# Side-chain changes in a minibinder against phosphoribosyl-AMP cyclohydrolase

The target was phosphoribosyl-AMP cyclohydrolase from Actinomycetes.

Target sequence: MPGTPRPSSLDPEIAARLKRSADGLLPAIAQQFDTGEVLMLGWMDDEALHRTLTTGRCTYWSRSRGEYWVKGDTSGHVQHVRSVALDCDADTLLVKVDQVGAACHTGDRTCFDADVLLKADGAAPRVAHDAAPRADEDAAPRAQHGAGSAATAADQ

Starting binder: GYYLKYLLKVFKSYEEAKKEFRKELRKLAKEFGVKFENEEEALEEFMKEFFKDLEEYGKKGYLDEDYNIYMLMNYHMRKLLRKKKKQQ

Predicted complex (target, then binder):
């Protein structure tokens, strides 16, 4: 039944914080715990999250099949859970995993490898220090040197 | 039962496991800012839920050589502490 939550044993204090889509799901980003590569995005309801948190195996809800699935049960490409976090708005999960083999059913390591829409060559230039000047640190010097533009060469 | 085998993969005995649980619960309680009225009752409350799930997952075949028992421990300790924090 649309709009009826599926049953779950998820900690009520966690459940109360979740900002779910209309179909009771949150996106879950799987990220390799040591390299930081983003592997895939899946969907979890409360019970999928509960199973992920308690079994150590990433468990997703399949919208197309209407069932739970444990990543790697068929392929052997298991996602061993290392940590789970909510984002600041509590509407997205980050699941750091130790991914065995390829995460994508295509055989690619990640689901984002095969269809790159844009890739810039080389690193983009950055303004020095990658940060807006910090007020305390960057109080303008009183130096009489006049110069000097802070503009970093944007190009390489 | 199923849970004893996996418990003993990590700890030498039930008594050693309980000592480690108490140590970790104290550590997390400090992080949460929780003070127990009765620490032993809190420990037993945690253990009841922890072992219930461990037995259930053993029956379901989830407890294999790659299962991380510390994850289940952490989940239930945090659940207990969230409950206690709310009561403070």
């Amino acid at each position: 039944m649309p709009g009826t939550p599926r049953p779950s044993s998820l900690d009520p204090e966690i459940a109360a914080r979740l900002k779910r889509s209309a179909d009771g799901l949150l996106p879950a980003i799987a990220q390799q715990f040591d390299t930081g590569e983003v592997l895939m995005l899946g969907w979890m309801d409360d019970e999928a999250l509960h199973r992920t948190l308690t079994t150590g195996r990433c468990t997703y809800w399949s919208r197309s099949r209407g069932e739970y699935w444990v990543k790697g049960d068929t392929s052997g490409h298991v996602q061993h859970v290392r940590s789970v976090a909510l984002d600041c708005d509590a509407d997205t999960l980050l699941v750091k995993v130790d991914q065995v083999g390829a995460a994508c059913h295509t055989g690619d390591r990640t689901c984002f490898d095969a269809d790159v829409l844009l890739k810039a060559d080389g690193a983009a230039p950055r303004v020095a220090h990658d940060a807006a000047p910090r007020a305390d640190e960057d109080a303008a010097p009183r130096a009489q040197h006049g110069a000097g533009s802070a503009a970093t060469a944007a190009d390489q | 039962g199923y849970y004893l085998k996996y418990l003993l993969k990590v700890f030498k005995s039930y008594e050693e496991a309980k000592k480690e649980f108490r140590k970790e619960l104290r550590k997390l309680a400090k992080e949460f800012g929780v003070k127990f009225e009765n620490e032993e009752e809190a420990l037993e409350e945690f253990m009841k839920e922890f072992f219930k799930d461990l037995e259930e997952y053993g029956k379901k075949g989830y407890l294999d050589e790659d299962y991380n028992i510390y994850m289940l421990m952490n989940y239930h300790m945090r659940k207990l502490l969230r409950k206690k924090k709310k009561q403070q």

All structures and outcomes here are computer predictions of binding, and none was measured.

1. Y57A+Y75Q came out far behind the starting design, the first template, in the prediction. Binder Y57, in helix 3, had lain against target T54 and T55 and hydrogen-bonded to T54. Binder Y75, in helix 4, had rested among target D11, H50, L53 and T54, with a hydrogen bond to the D11 backbone. The variant could not be placed reliably on the target. Neither alanine nor glutamine offers the broad face of a ring, so lost packing is a likely cause, though the cost could not be divided between the two changes.

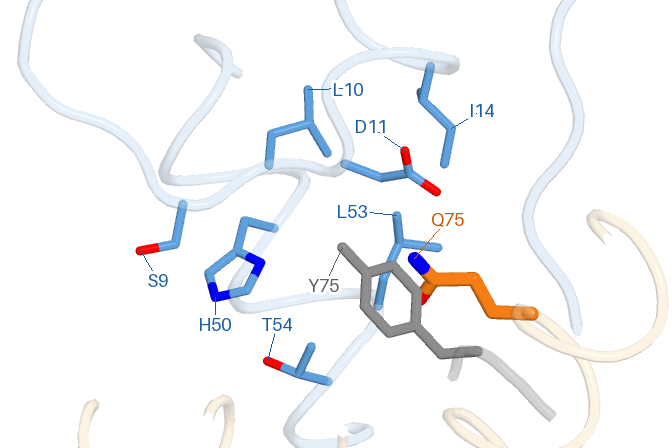
Y75Q is shown near target D11, H50, L53 and T54, with the old side chain in gray, the new one in orange and the target's residues in blue. Throughout, dashed lines are the polar contacts of just the one model drawn; the text follows the consensus of the predictions, so the two can differ.

2. Y67E fell behind the template in the prediction. Binder Y67, in the loop between helices 3 and 4, had covered target T55 and hydrogen-bonded to the backbone of T54. With glutamate there, the binding arrangement became uncertain. A carboxylate is costly to withdraw from water and cannot donate a hydrogen bond as the tyrosine hydroxyl can, so it was probably a poor match for this uncharged patch.

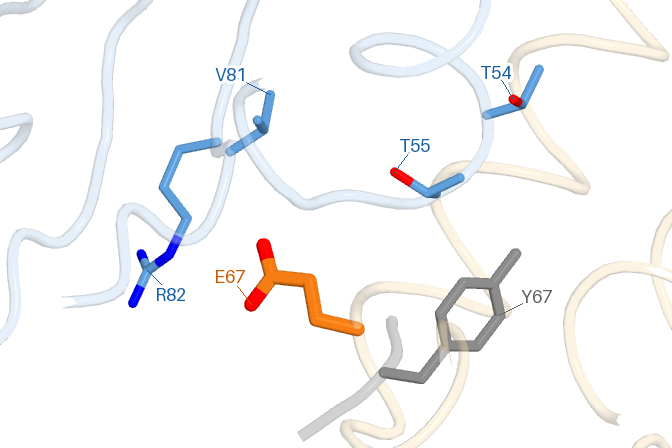
Y67E, laid onto the template's pose, is shown near target T54 and T55.

3. With Y75R, the variant finished far behind in the prediction. No dependable complex emerged to replace the one in which the tyrosine met target D11, H50, L53 and T54. Arginine might seem a natural partner for D11, but the tyrosine's hydrogen bond had been to that residue's backbone, and the site also included the hydrophobic L53. This single change suggests that a flexible, charged chain could not fill the space as the ring had.

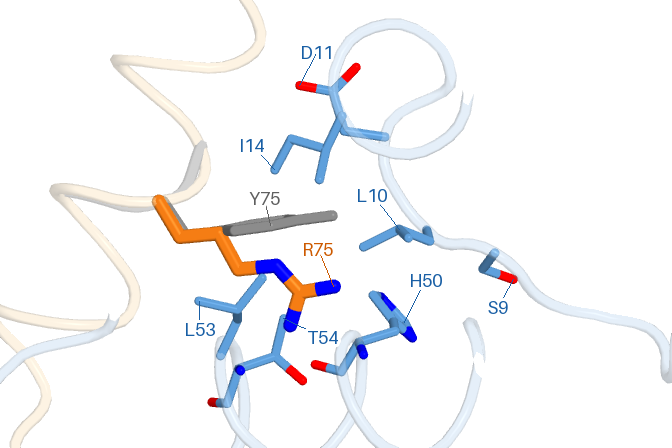
Y75R, laid onto the template's pose, is shown among target D11, H50, L53 and T54.

4. Y57F+Y67F came out ahead in the prediction and became the template. Both binder positions lost their hydroxyl groups, and with them their hydrogen bonds to target T54. The rings kept their contacts, F57 with target T54 and T55, and F67 with T55. Nearby, binder D66 gained contact with target R57, and the backbone of binder N68 formed a hydrogen bond to that of target T55. The two hydroxyls were evidently dispensable, and their removal may have let the loop settle more closely against the target. Neither change was tested alone, so the gain belongs to the pair.

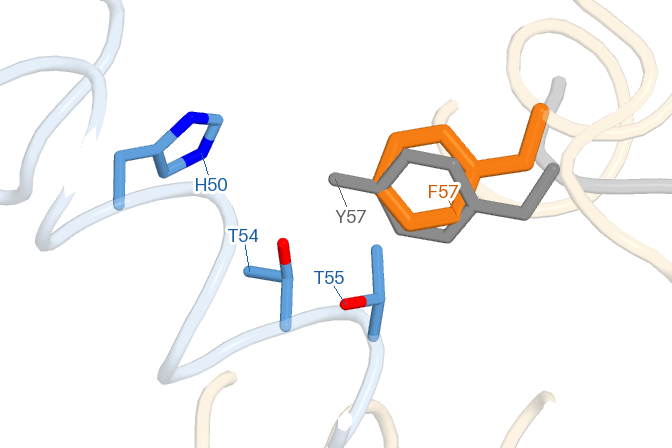
Y57F is shown beside target H50, T54 and T55.

5. The prediction put R82W far behind the new template. Binder R82, in helix 4, had formed a salt bridge with target D11 while touching I14. The tryptophan variant had no trustworthy placement. An indole might in principle suit an isoleucine neighbour, but it is rigid, bulky and uncharged. The result suggests that this site needed the charge pairing with D11, the slender shape of arginine, or both.

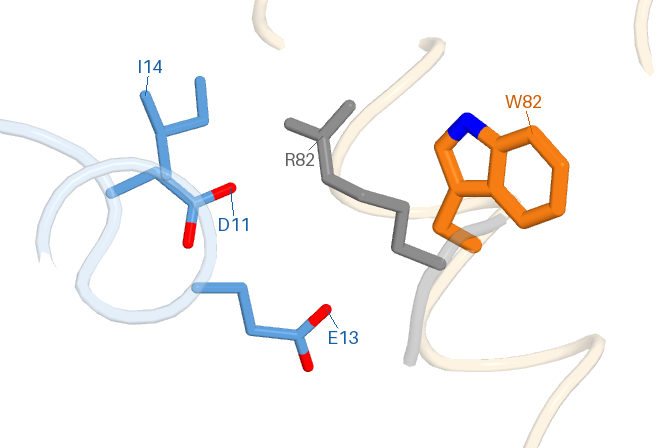
R82W is shown near target D11, E13 and I14.

6. D66L also ended far behind in the prediction. In the template, this aspartate of the binder's loop lay against target R57, V78 and H80, and with leucine the position of the binder was left unresolved. Leucine is fairly close to aspartate in shape and could have suited V78, but it offers nothing polar to the arginine or histidine. Losing the negative charge beside target R57 was a plausible cause, as was a shift in the loop's preferred shape.

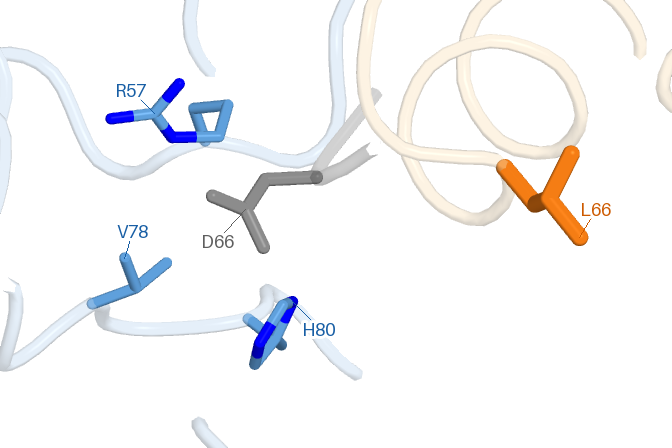
D66L, laid onto the template's pose, is shown with target R57, V78 and H80.

7. F67Q+K86P trailed far behind the template in the prediction. Binder F67 had rested on target T55, and binder K86, near the end of helix 4, had made a salt bridge with target E13. The variant gave no convincing complex. Glutamine replaced a ring with a polar chain, while proline removed a positive charge and tends to disrupt helices. Either could have been responsible, although the earlier Y67E result was consistent with a need for the ring.

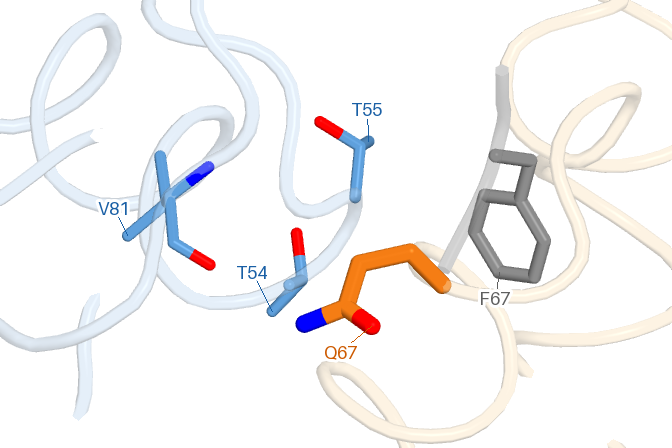
F67Q, laid onto the template's pose, is shown near target T54, T55 and V81.

8. For N68V+K86H, the prediction again placed the variant far behind. Binder N68 had hydrogen-bonded to target T55, backbone to backbone, and K86 had paired with target E13. How the variant would sit on the target remained unclear. Valine retains the backbone groups, but its branched side chain disfavors some loop conformations that asparagine adopts readily. Histidine is shorter than lysine and mostly neutral, making it a doubtful partner for a glutamate. These possible costs could not be separated.

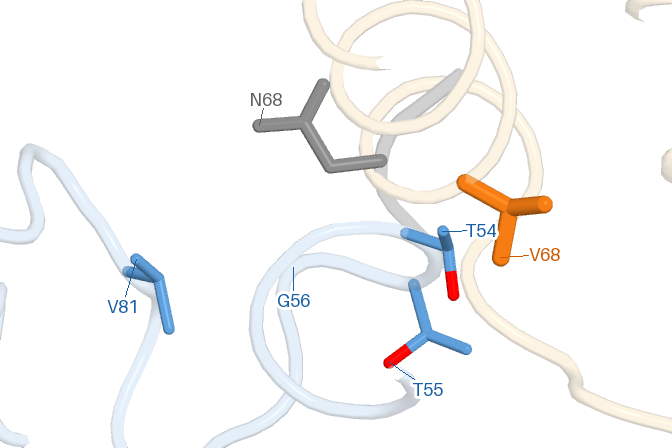
N68V, laid onto the template's pose, is shown beside target T54, T55, G56 and V81.

9. M71G, made alone, came out far behind in the prediction. Binder M71, in helix 4, had reached across target L53, G56 and V81, whereas glycine only grazed L53. The losses extended into the binder's loop: D64 lost its salt bridge with target R57, D66 its contact with the same arginine, and N68 its backbone hydrogen bond to target T55. The methionine therefore seems both to have filled a nonpolar patch and to have supported the neighbouring loop. Glycine may also have loosened the helix.

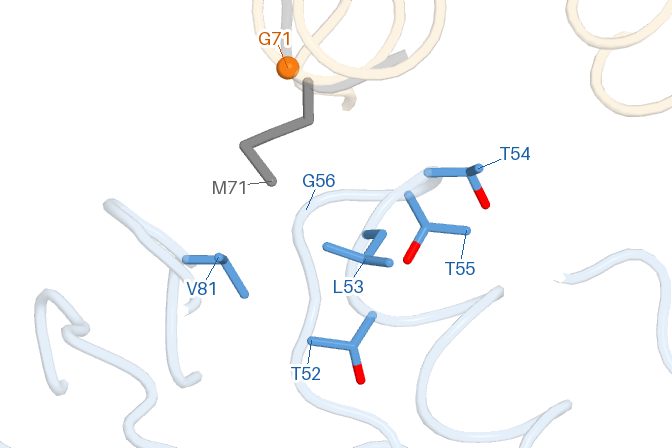
M71G is shown against target L53, G56 and V81.

10. M71E+Y75F landed far behind the template in the prediction. The modelling did not settle on a bound arrangement. Glutamate brought a charge to the position that had faced target L53, G56 and V81. Phenylalanine kept the ring at binder position 75 but lacked the hydroxyl for a hydrogen bond to the backbone of target D11. Because a charge against a nonpolar patch could be damaging enough by itself, this variant left the value of that hydroxyl open.

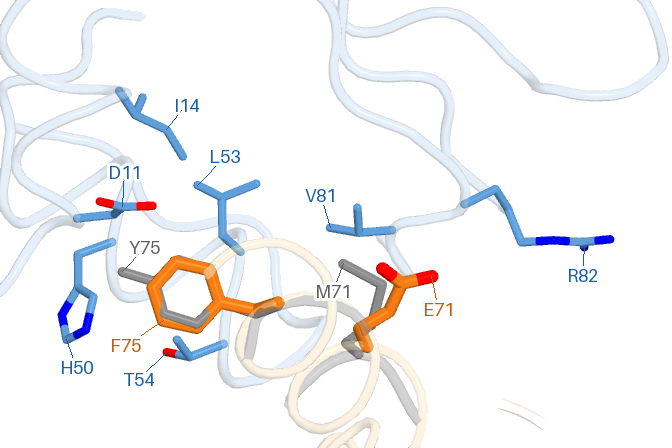
Y75F and M71E, laid onto the template's pose, are shown near target D11, H50, L53, T54 and V81.

11. D53E moved ahead of the template in the prediction and replaced it, with F57 and F67 retained. Binder D53, in helix 3, had made no consistent contact with the target, but E53 hydrogen-bonded to target H50. Binder Y62, in the loop, also gained a hydrogen bond to target R51. Glutamate carries the same charge as aspartate on a chain one methylene longer, which apparently gave it the reach to meet the histidine. Its greater preference for helices may have helped too.

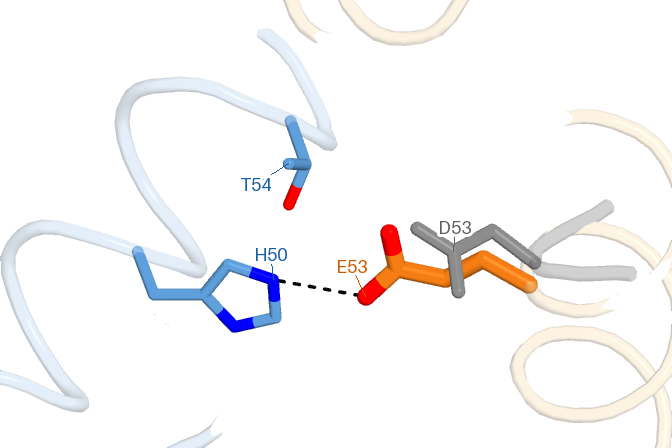
D53E is shown near target H50 and T54.

12. D64F came out far behind this template in the prediction. Binder D64, in the loop, had formed a salt bridge with target R57 while lying close to the like charge of target D73. Phenylalanine removed both the attraction and the possible repulsion, and no credible placement was found for the variant. A large hydrophobic ring was probably ill suited to such charged surroundings.

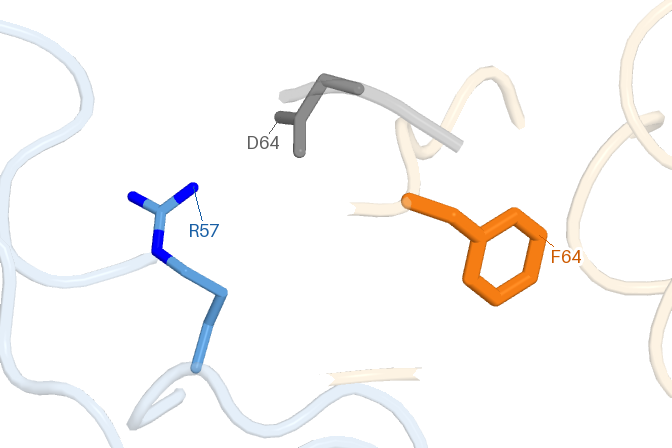
D64F, laid onto the template's pose, is shown beside target R57.

13. D64Q finished behind in the prediction, though by less than D64F. The glutamine made only faint contact with target R57, where the aspartate had formed a salt bridge. A neutral amide keeps the position polar and avoids repelling target D73, yet this was not enough. Together, the two variants suggest that the attraction to R57 outweighed any penalty from the nearby like charge.

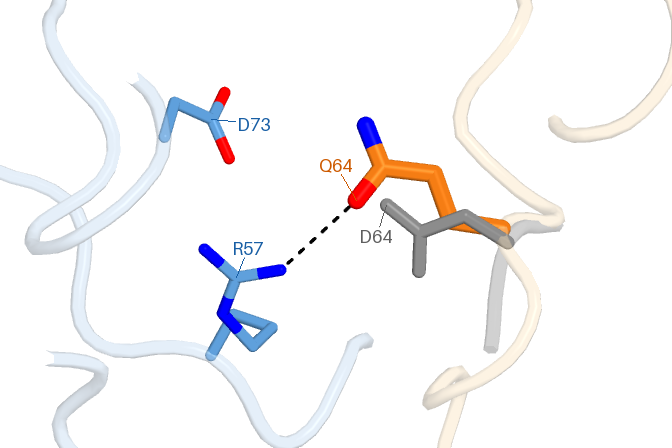
D64Q is shown with target R57 and D73.

14. The prediction left D66M+M71L far behind the template. Binder D66 had by this stage a salt bridge with target R57 as well as contact with H80. Methionine touched R57 and V78 but could not pair charges. At binder position 71, leucine kept the contact with target V81 and lost those with L53 and G56. Binder Y62 also lost its hydrogen bond to target R51, and binder L72 its backbone hydrogen bond to target T54. The missing charge and leucine's shorter, branched shape may both have contributed.

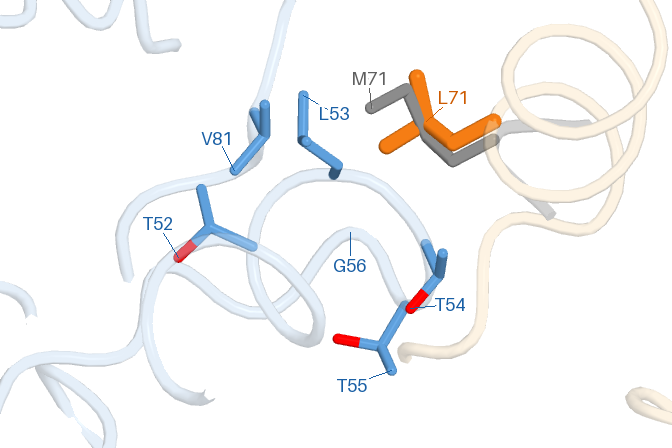
M71L is shown near target L53, G56 and V81.

15. F57L+F67Y came out about level in the prediction, and the template was kept. Binder L57 only brushed target T54, where phenylalanine had covered T54 and T55. The restored Y67 lay against both threonines and regained its hydrogen bond to the T54 backbone. Elsewhere, binder R82 gained contact with target E13, while binder D66 lost its contacts with target R57 and H80, including the salt bridge. Gains and losses may have offset one another, so neither change could be judged neutral on its own.

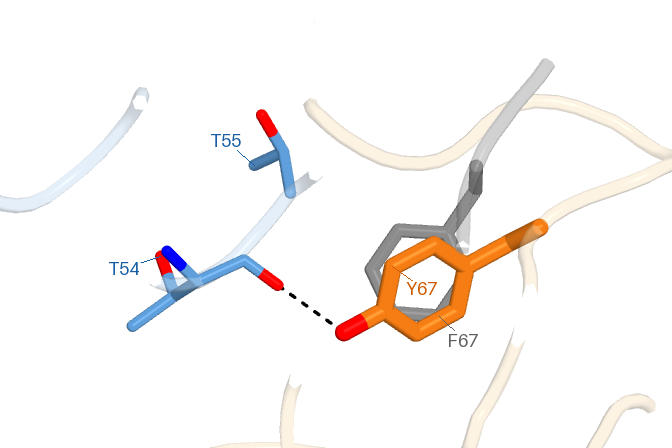
F67Y is shown beside target T54 and T55.

16. L8G+L72F slipped behind the template in the prediction. Binder position 8, in helix 1, had no lasting contact with the target as either residue. In helix 4, F72 still lay against target T54 but lacked the backbone hydrogen bond that L72 had made to it. Binder R82 gained contact with target E13, but the hydrogen bonds from binder E53 to target H50 and from binder Y62 to target R51 disappeared. The larger ring may have displaced the binder, or glycine may have destabilized its fold; the contacts did not distinguish these explanations.

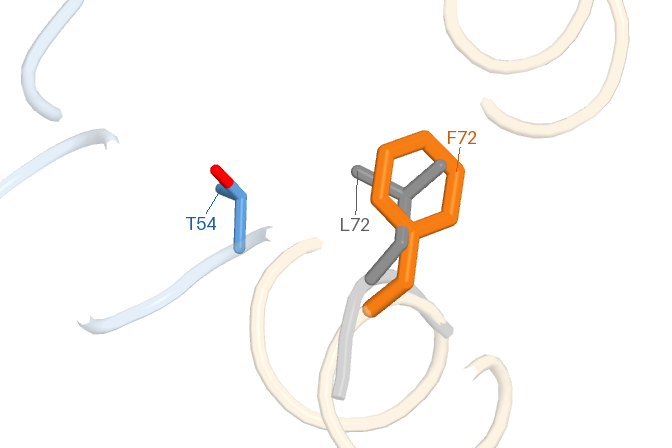
L72F is shown against target T54.

The best design overall was variant 11, carrying D53E+Y57F+Y67F. It came out far ahead of the starting design in the prediction, and its interface was modelled with confidence.

Final binder: GYYLKYLLKVFKSYEEAKKEFRKELRKLAKEFGVKFENEEEALEEFMKEFFKELEEFGKKGYLDEDFNIYMLMNYHMRKLLRKKKKQQ

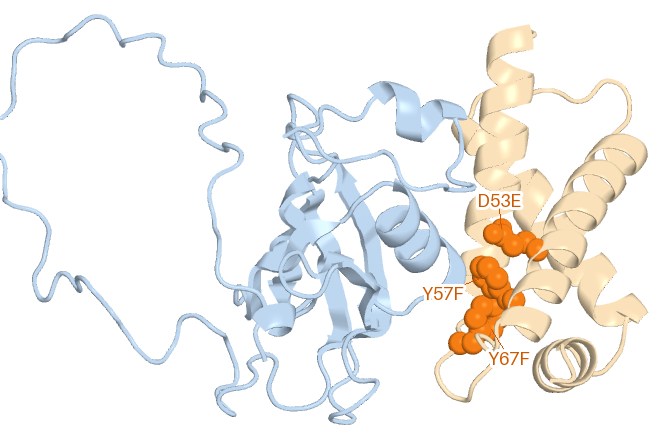
The final complex is shown with the target in pale blue, the binder in pale orange and the side chains that differ from the start as orange spheres.

Against this target, the predictions favored close, largely nonpolar packing around target L53, T54, T55, G56 and V81. The binder supplied it with methionine at 71, tyrosine at 75 and phenylalanines at 57 and 67, although leucine at 57 with tyrosine at 67 served about as well. Binder N68 and L72 added backbone hydrogen bonds to the two threonines, though their side chains were never changed alone.

Around that centre, the predictions favored polar partners of suitable charge and reach: glutamate at binder 53 for target H50, aspartates at binder 64 and 66 near target R57, and arginine at binder 82 for target D11. Binder K86 paired with target E13 and binder Y62 hydrogen-bonded to target R51, but neither was tested in isolation. The changes to avoid, as far as the predictions go, are putting a charge in place of the ring at 67 or 75, removing the side chain at 71, neutralizing 64, and placing hydrophobic residues at 64, 66 or 82.